The starting design was a 112-residue nanobody (VHH) directed at an ArsR family transcriptional regulator from Candidatus Verstraetearchaeota, or possibly one domain of that protein.

Target sequence: MDDKEFSNVAPLDLVILDLLRKKDGSLKDNELFEMLKTMIKDISYSKLNKALMKLELRGKINVSSLKKERLITLKSKEA

Starting nanobody: EVQLVESGGGLVQAGGSLRLSCVASGITISGLLMAWYRQPPGNERDWVATILNDLKLYADSVKGRFTVSRDNAKNTLYLQMNSLEPEDTATYYCWDDNDEIWGQGTLVTVSS

This is the structural model for those sequences.
């Protein structure tokens, strides 16, 4: 599948990046989800996970596993 | 049942302004993550602006010229486009990210 047809920037992806910037580049996934729940009507964890996977594949974030939670980090300016 | 209908497109000279409207029916847009996209002739659909409550995000190419806004009483999303350039020529679409619904589009043509 060609990235161009389905890789247009989704609004949720941009909101996640904006929230990460406001939080000094990192958030735990449960913190991010709770923030999104206060902002977006009926946001699902499945929708969040899809957005995180897309952002990681595009090199915009890193998702690290910590015991019972995940840490989501903006990728720095290094490429 | 849920519909988004864009309007306000047309032909305008470079430097001009237009305001696009996206009227929603079958849903209440308050609290929804919504966006404007545009598709230039022969090209992919590109993100233009996103609105979520008071949060507004813009593509770099339109920042400072375009303003997204919402009137909850009229259940309508707006895109104010100022200082239009020929490169802004496209079909503009309204997007409801919560319901994953596109509008039908409204054509904007900017002549030099």
């Amino acid at each position: 599948m060609d990235d161009k047809e389905f890789s247009n920037v989704a609004p949720l992806d941009l909101v996640i990046l904006d929230l990460l910037r406001k939080k000094d580049g990192s958030l735990k996934d449960n913190e991010l989800f709770e923030m999104l729940k206060t902002m977006i009507k009926d946001i699902s964890y499945s929708k969040l996970n899809k957005a995180l996977m897309k952002l990681e594949l595009r090199g915009k974030i890193n998702v690290s596993s910590l015991k019972k939670e995940r840490l989501i980090t903006l990728k720095s300016k290094e490429a | 049942e849920v519909q988004l209908v864009e309007s306000g497109g047309g032909l305008v000279q470079a430097g001009g302004s237009l305001r696009l409207s996206c009227v929603a029916s079958g849903i209440t847009i308050s609290g929804l993550l919504m966006a404007w996209y545009r598709q230039p002739p022969g090209n992919e659909r590109d993100w233009v602006a996103t609105i979520l409550n008071d949060l507004k995000l813009y593509a770099d190419s339109v920042k400072g010229r375009f303003t997204v806004s919402r009137d909850n009483a009229k259940n309508t999303l707006y895109l104010q486009m100022n200082s239009l350039e020929p490169e802004d020529t496209a079909t503009y679409y309204c997007w409801d990210d919560n319901d994953e619904i596109w509008g039908q589009g409204t054509l904007v043509t900017v002549s030099s």

Residues are numbered sequentially along each chain, not by an antibody scheme. All structures and binding effects described here were computed, not measured in a laboratory.

The nanobody surrounded the target's helical Pro11 with Leu33 and Ala35 of CDR1, framework Tyr37, Thr50 of CDR2, and Trp95 and Asp97 of CDR3. Its Trp47, Leu52, Leu55 and Leu57 covered neighboring nonpolar surface, including target Leu14, Val15, Met39 and Ile40. Binder Gly31, Tyr37 and Asn53 hydrogen-bonded to the target backbone at Lys41, Val9 and Met39, respectively, while Asp97 and Glu100 formed salt bridges with target Lys47.

## Variant 1: N53G + W95F

In the starting design, Asn53 bonded to the backbone of target Met39, and Trp95 lay against target Pro11. With N53G + W95F, the binder ended up with better predicted binding, and this became the running best.

Gly53 made no consistent contact, while Phe95 stayed on the proline. The smaller ring may have fitted more comfortably, although the pairing left each change's share unknown.

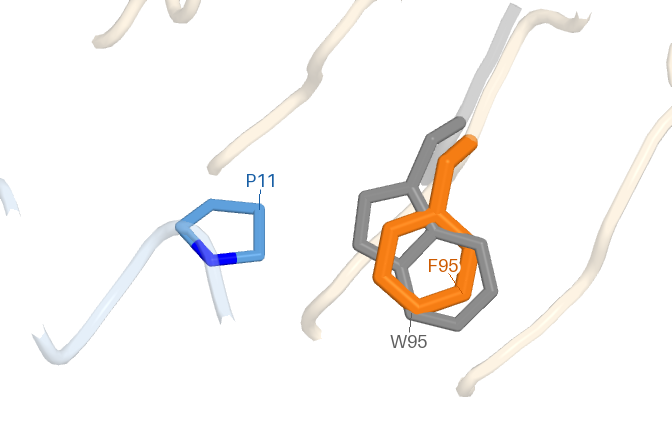
W95F beside target Pro11, with the old side chain in gray, the new one in orange and the target in blue. In every panel, a dashed line is a polar contact in that particular model; the description keeps to bonds found in a majority of the models.

## Variant 2: T50V

Binder Thr50 by now only grazed target Pro11, Leu14 and Val15. Applied to the running best, T50V was predicted to benefit binding and was carried forward.

Val50 packed against Pro11. Valine keeps threonine's branched shape but has a methyl in place of the hydroxyl, which probably suited these nonpolar surroundings.

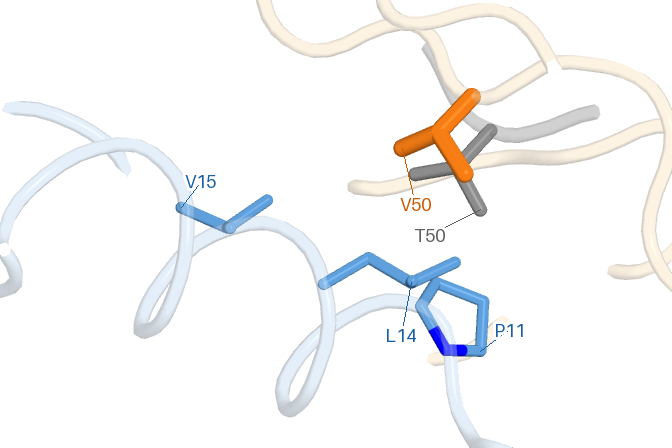
T50V with target Pro11, Leu14 and Val15.

## Variant 3: L52A + D99T

Binder Leu52 rested on target Val15, Met39 and Ile40, while Asp99 had no lasting contact. The L52A + D99T variant was built from the running best, was the stronger binder in the prediction, and replaced it.

Ala52 only brushed those residues, and Thr99 stayed clear of the target. However, binder Gly53 gained a backbone-to-backbone hydrogen bond with target Met39, and Leu55 reached the same methionine, though Leu33 left target Val15. Trimming position 52 may have let CDR2 settle closer, but removing the charge at 99 could also have mattered.

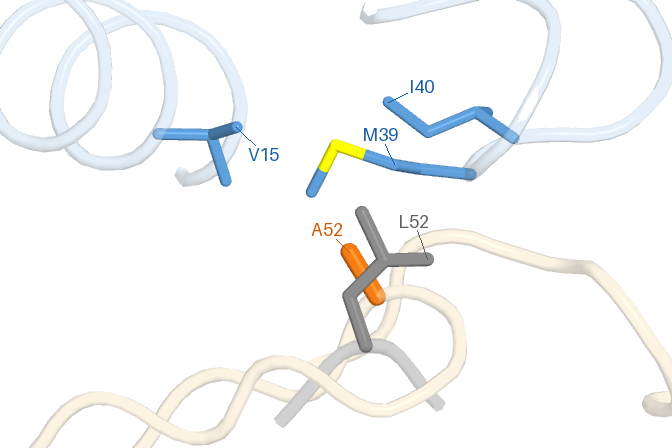
L52A with target Val15, Met39 and Ile40.

## Variant 4: L57Y + F95W

Binder Leu57 spanned target Leu14, Val15 and Asp18, and Phe95 sat on target Pro11. With L57Y + F95W, modelled binding was worse, so neither change was kept.

Both new residues retained those partners, and Tyr57 added a hydrogen bond to Asp18. Elsewhere, the binder gained contacts with target Lys41, but Ala35 left Pro11, and Trp47 replaced Tyr37 in bonding to target Val9. The larger rings may have disturbed the fit around the proline.

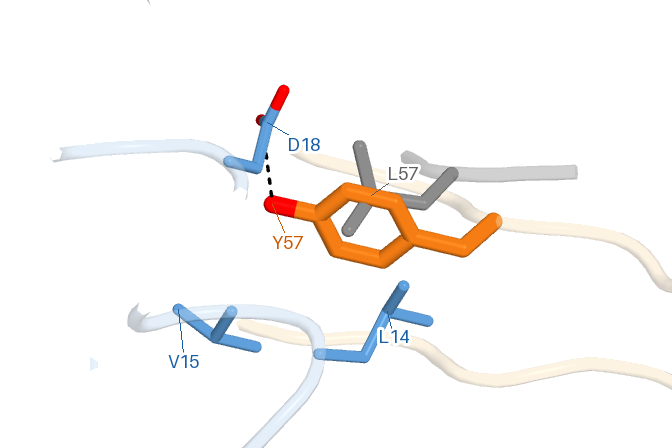
L57Y with target Leu14, Val15 and Asp18.

## Variant 5: G31R + L33F

Binder Gly31 shared a backbone hydrogen bond with target Lys41, and Leu33 touched target Pro11, Leu12 and Ile40. G31R + L33F was predicted to be highly detrimental and was set aside.

Arg31 bonded to the backbone of target Thr38 instead, while Phe33 kept leucine's partners and added Val15. Losing the Lys41 bond was a plausible cost, as was crowding by the ring.

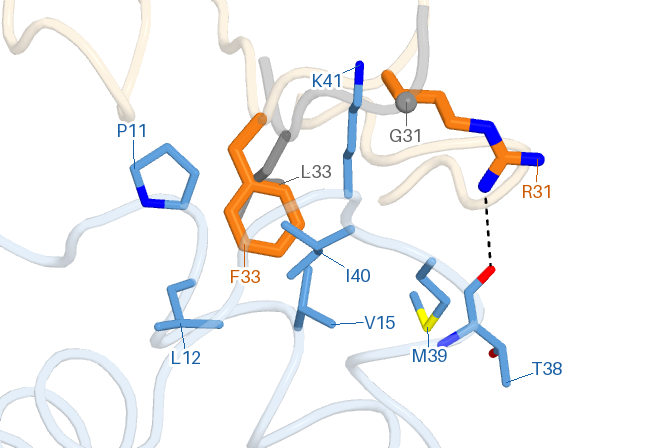
G31R + L33F with target residues including Pro11, Leu12, Thr38, Ile40 and Lys41.

## Variant 6: V50I + L57G

Binder Val50 contacted target Pro11, and Leu57 lay along target Leu14, Val15 and Asp18. Built from the running best, V50I + L57G was computed to be much the weaker binder.

Ile50 extended to Leu14, but Gly57 had no stable hold on the target. Uncovering the helix's nonpolar face seemed the likelier cause, though isoleucine was not tested separately.

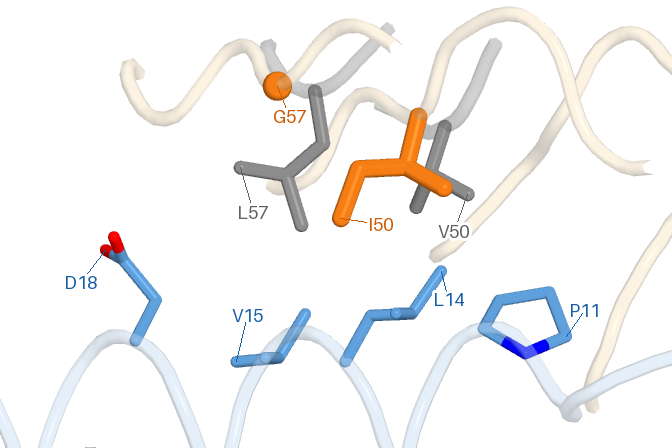
V50I + L57G with target Pro11, Leu14, Val15 and Asp18.

## Variant 7: S30Q + F95R

Binder Ser30 skimmed target Lys41, and Phe95 covered target Pro11. With S30Q + F95R, the binder ended up binding worse in the model.

Gln30 remained peripheral, and Arg95 lost the proline. Binder Asp97 also let go of target Pro11 and Lys47, although Asn98 formed hydrogen bonds to target Asp42 and Lys47. A flexible, charged side chain was probably a poor substitute for a ring against proline.

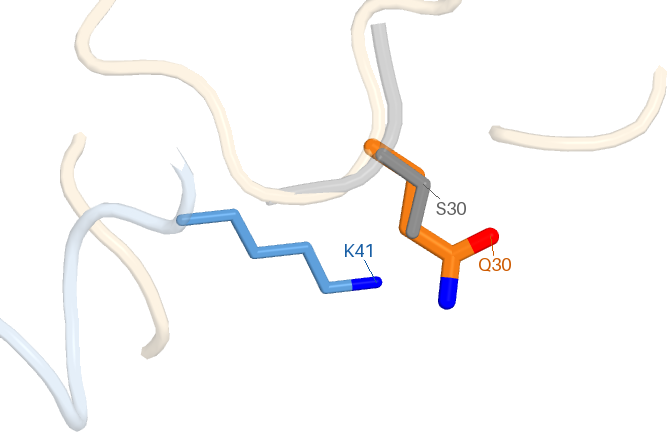
S30Q beside target Lys41.

## Variant 8: S30D

Binder Ser30 lay at the interface rim, just within reach of target Lys41. S30D was predicted to be about neutral, and serine was retained.

Asp30 touched the lysine just as lightly and formed no salt bridge. Opposite charges at an exposed edge often contribute little, because water already satisfies both.

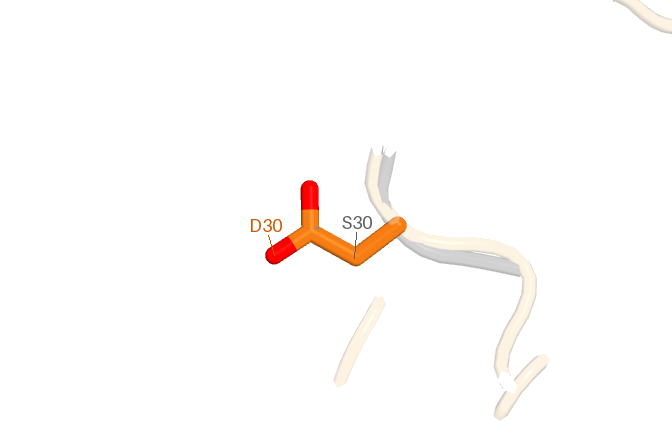
S30D, with no target residue near enough to be drawn.

## Variant 9: L55P + L57D

Binder Leu55 leaned on target Val15 and Met39, next to Leu57 on target Leu14, Val15 and Asp18. The L55P + L57D variant was expected to bind far more weakly than the running best.

Pro55 kept only Met39, and Asp57 placed its negative charge near Asp18. Repulsion and lost nonpolar cover probably combined, and proline may also have constrained CDR2.

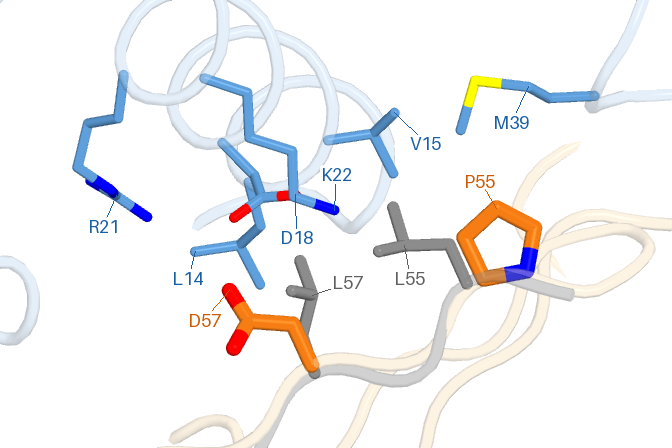
L55P + L57D with target residues including Leu14, Val15, Asp18 and Met39.

## Variant 10: L57Y + D97F

Binder Leu57 covered the target helix from Leu14 to Asp18. Asp97 touched target Pro11 and held Lys47 through both a salt bridge and a backbone hydrogen bond. With L57Y + D97F, predicted binding ended up far worse.

Tyr57 again bonded to Asp18, but Phe97 kept only Pro11. The nanobody shifted, pulling its Leu33 and Ala35 off the proline and breaking Gly31's bond to target Lys41. This suggested that the link to Lys47 helped set its orientation.

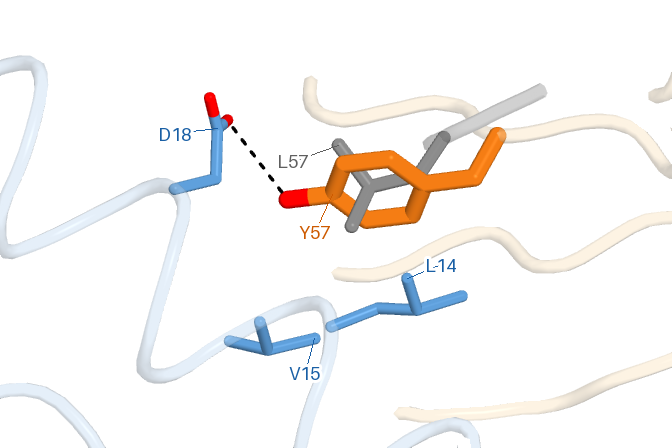
L57Y with target Leu14, Val15 and Asp18.

## Variant 11: L57I + D97I

The same binder residues were changed: Leu57 on the target helix, and Asp97 on target Pro11 and Lys47. L57I + D97I was predicted to harm binding severely.

Ile57 preserved leucine's partners, whereas Ile97 merely brushed target Leu12 and Ile40. The nanobody moved again, losing its Gly31 bond and Ala35 contact. Position 97 was therefore the stronger suspect.

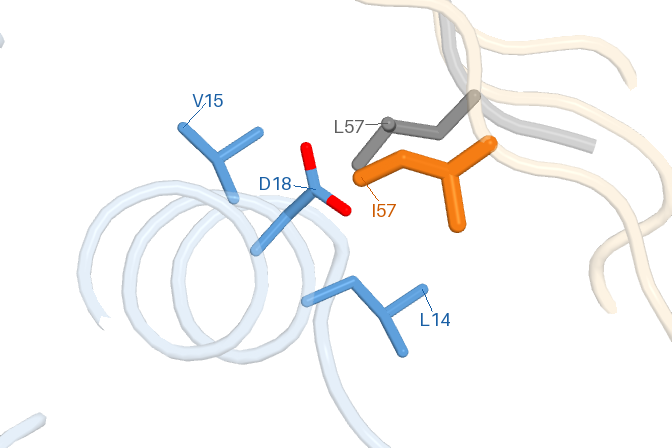
L57I with target Leu14, Val15 and Asp18.

## Variant 12: G53L + D97N

Binder Gly53 bonded to target Met39 through its backbone, while Asp97 paired with target Lys47 and touched Pro11. Compared with the running best, G53L + D97N was the weaker binder in the model.

Leu53 kept the backbone bond and added packing on Met39. Asn97 stayed on Pro11 but traded Lys47 for a hydrogen bond to the backbone of target Leu12. The loss was milder than with the nonpolar replacements, perhaps because asparagine preserved aspartate's shape and polarity without its charge.

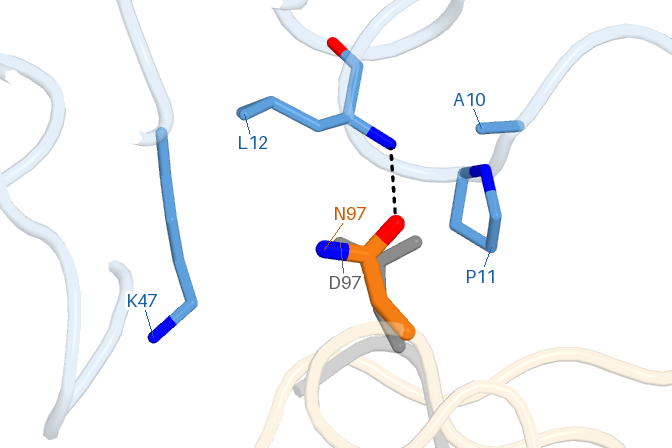
D97N with target Ala10, Pro11, Leu12 and Lys47.

## Variant 13: A35L + N98D

Binder Ala35 sat against target Pro11, and Asn98 lightly touched target Asp42 and Lys47. With A35L + N98D, computed binding was far worse.

Leu35 still met the proline, but binder Tyr37 lost it and Leu57 left target Val15. Asp98 only grazed Lys47. Leucine may have wedged the surfaces apart, although a new negative charge near target Asp42 could have contributed.

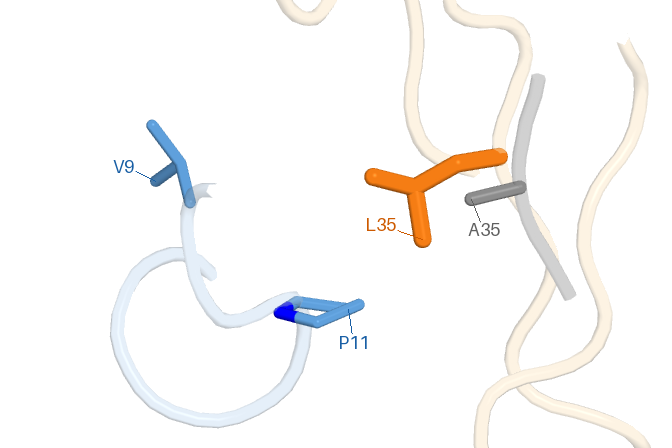
A35L with target Val9 and Pro11.

## Variant 14: A52E + D97R

Binder Ala52 lay just off target Val15, Met39 and Ile40, and Asp97 was salt-bridged to target Lys47. A52E + D97R was predicted to be very detrimental.

The model found no reliable placement, so new contacts could not be read. Either change could have been responsible, since glutamate brought charge toward a nonpolar patch and arginine would be expected to repel the lysine.

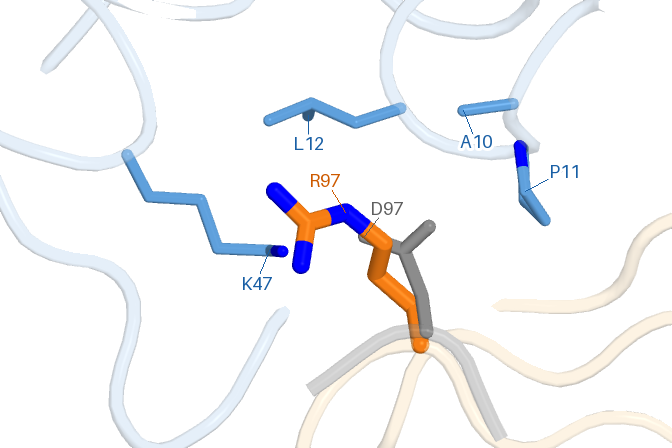
D97R laid onto the earlier design's pose, with target Ala10, Pro11, Leu12 and Lys47.

## Variant 15: F95W

Binder Phe95 packed against target Pro11. Built from the running best, the F95W variant was predicted to be the weaker binder.

Trp95 still contacted the proline, but binder Asp97 no longer did, while Ala52 gained target Met39. The larger ring may have crowded its neighbor. This single change suggested that phenylalanine had helped variant 1, and that tryptophan could account for the loss in variant 4.

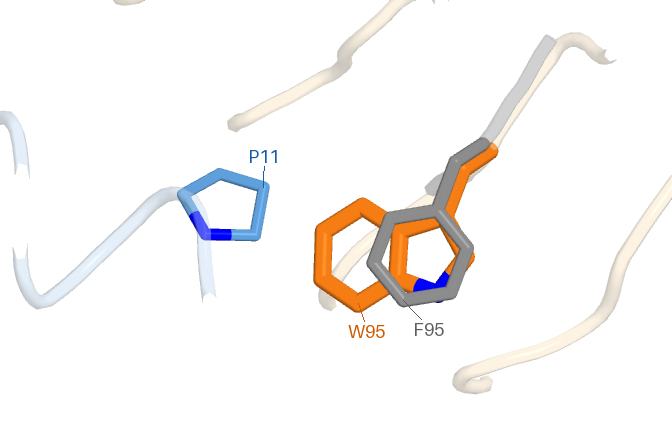
F95W beside target Pro11.

## Variant 16: A52D

Binder Ala52 made only glancing contact with target Val15, Met39 and Ile40. With A52D, the binder ended up with far worse predicted binding.

No trustworthy pose emerged. A carboxylate there would probably have to shed water without finding a polar partner. By analogy, glutamate alone might have explained variant 14.

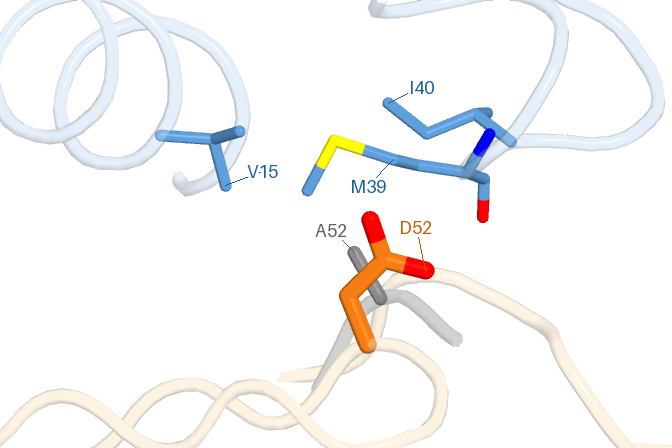
A52D with target Val15, Met39 and Ile40.

## Variant 17: A35F

The methyl group of binder Ala35 met target Pro11. A35F was predicted to damage binding greatly.

Again, the nanobody could not be placed with confidence. Together with the leucine in variant 13, this suggested that position 35 had little spare room, even for a nonpolar side chain.

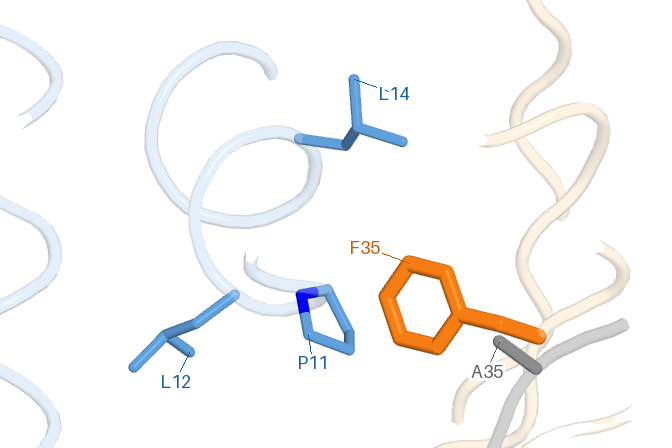
A35F with target Pro11, Leu12 and Leu14.

## Variant 18: D97L

Binder Asp97 engaged both target Pro11 and Lys47. The D97L variant was modelled as far weaker than the running best.

Leu97 turned to target Ile40, and the nanobody shifted. It gained contacts with target Val15 and Met39, but lost the Gly31 and Tyr37 hydrogen bonds and the Ala35 contact. One change thus reproduced much of the disruption in variants 10 and 11, supporting an anchoring role for aspartate.

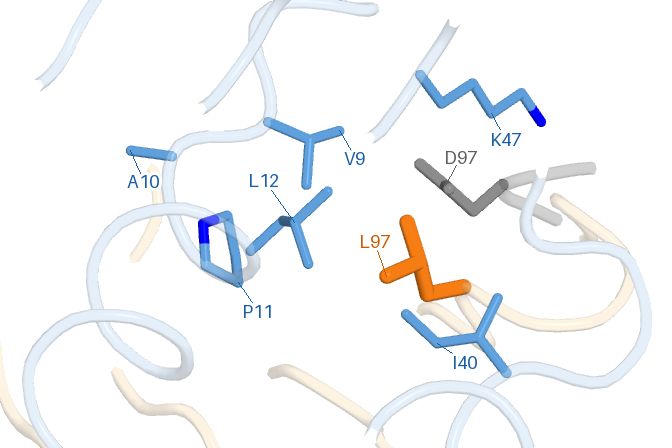
D97L with target residues including Pro11, Leu12, Ile40 and Lys47.

## The resulting design

The overall best was variant 3, carrying T50V + L52A + N53G + W95F + D99T. It had a confidently modelled interface and was predicted to bind far better than the starting design.

Final sequence: EVQLVESGGGLVQAGGSLRLSCVASGITISGLLMAWYRQPPGNERDWVAVIAGDLKLYADSVKGRFTVSRDNAKNTLYLQMNSLEPEDTATYYCFDDNTEIWGQGTLVTVSS

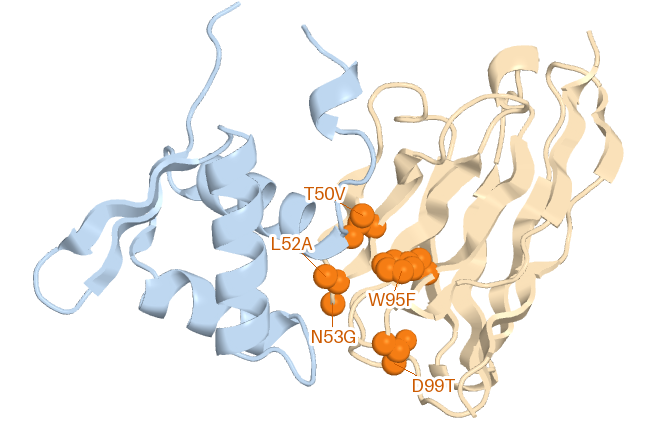
The final complex, with the target in pale blue, the binder in pale orange and side chains that differ from the start as orange spheres.

## What this target wants

The predictions favored a close-fitting, largely nonpolar cradle for target Pro11, built from binder Leu33, Ala35, Tyr37, Val50 and Phe95. Valine was preferred to threonine at 50, and phenylalanine to tryptophan at 95. Position 35 appeared to need a small side chain.

Along target Leu14, Val15 and Met39, they favored nonpolar cover from binder Trp47, Leu55 and Leu57, with small, uncharged residues at 52 and 53. Evidence for small size there, and for the leucines, came only from paired changes.

The favored polar anchors were binder Asp97 on target Lys47, and hydrogen bonds from binder Gly31, Tyr37 and Gly53 to the target backbone at Lys41, Val9 and Met39. Every variant that replaced Asp97 was predicted to bind worse.

The predictions argued against bulk at binder position 35, negative charge at 52, glycine or aspartate at 57, and nonpolar residues at 97. Added contacts were no guarantee of better predicted binding, particularly when they displaced the proline's cradle or these anchors.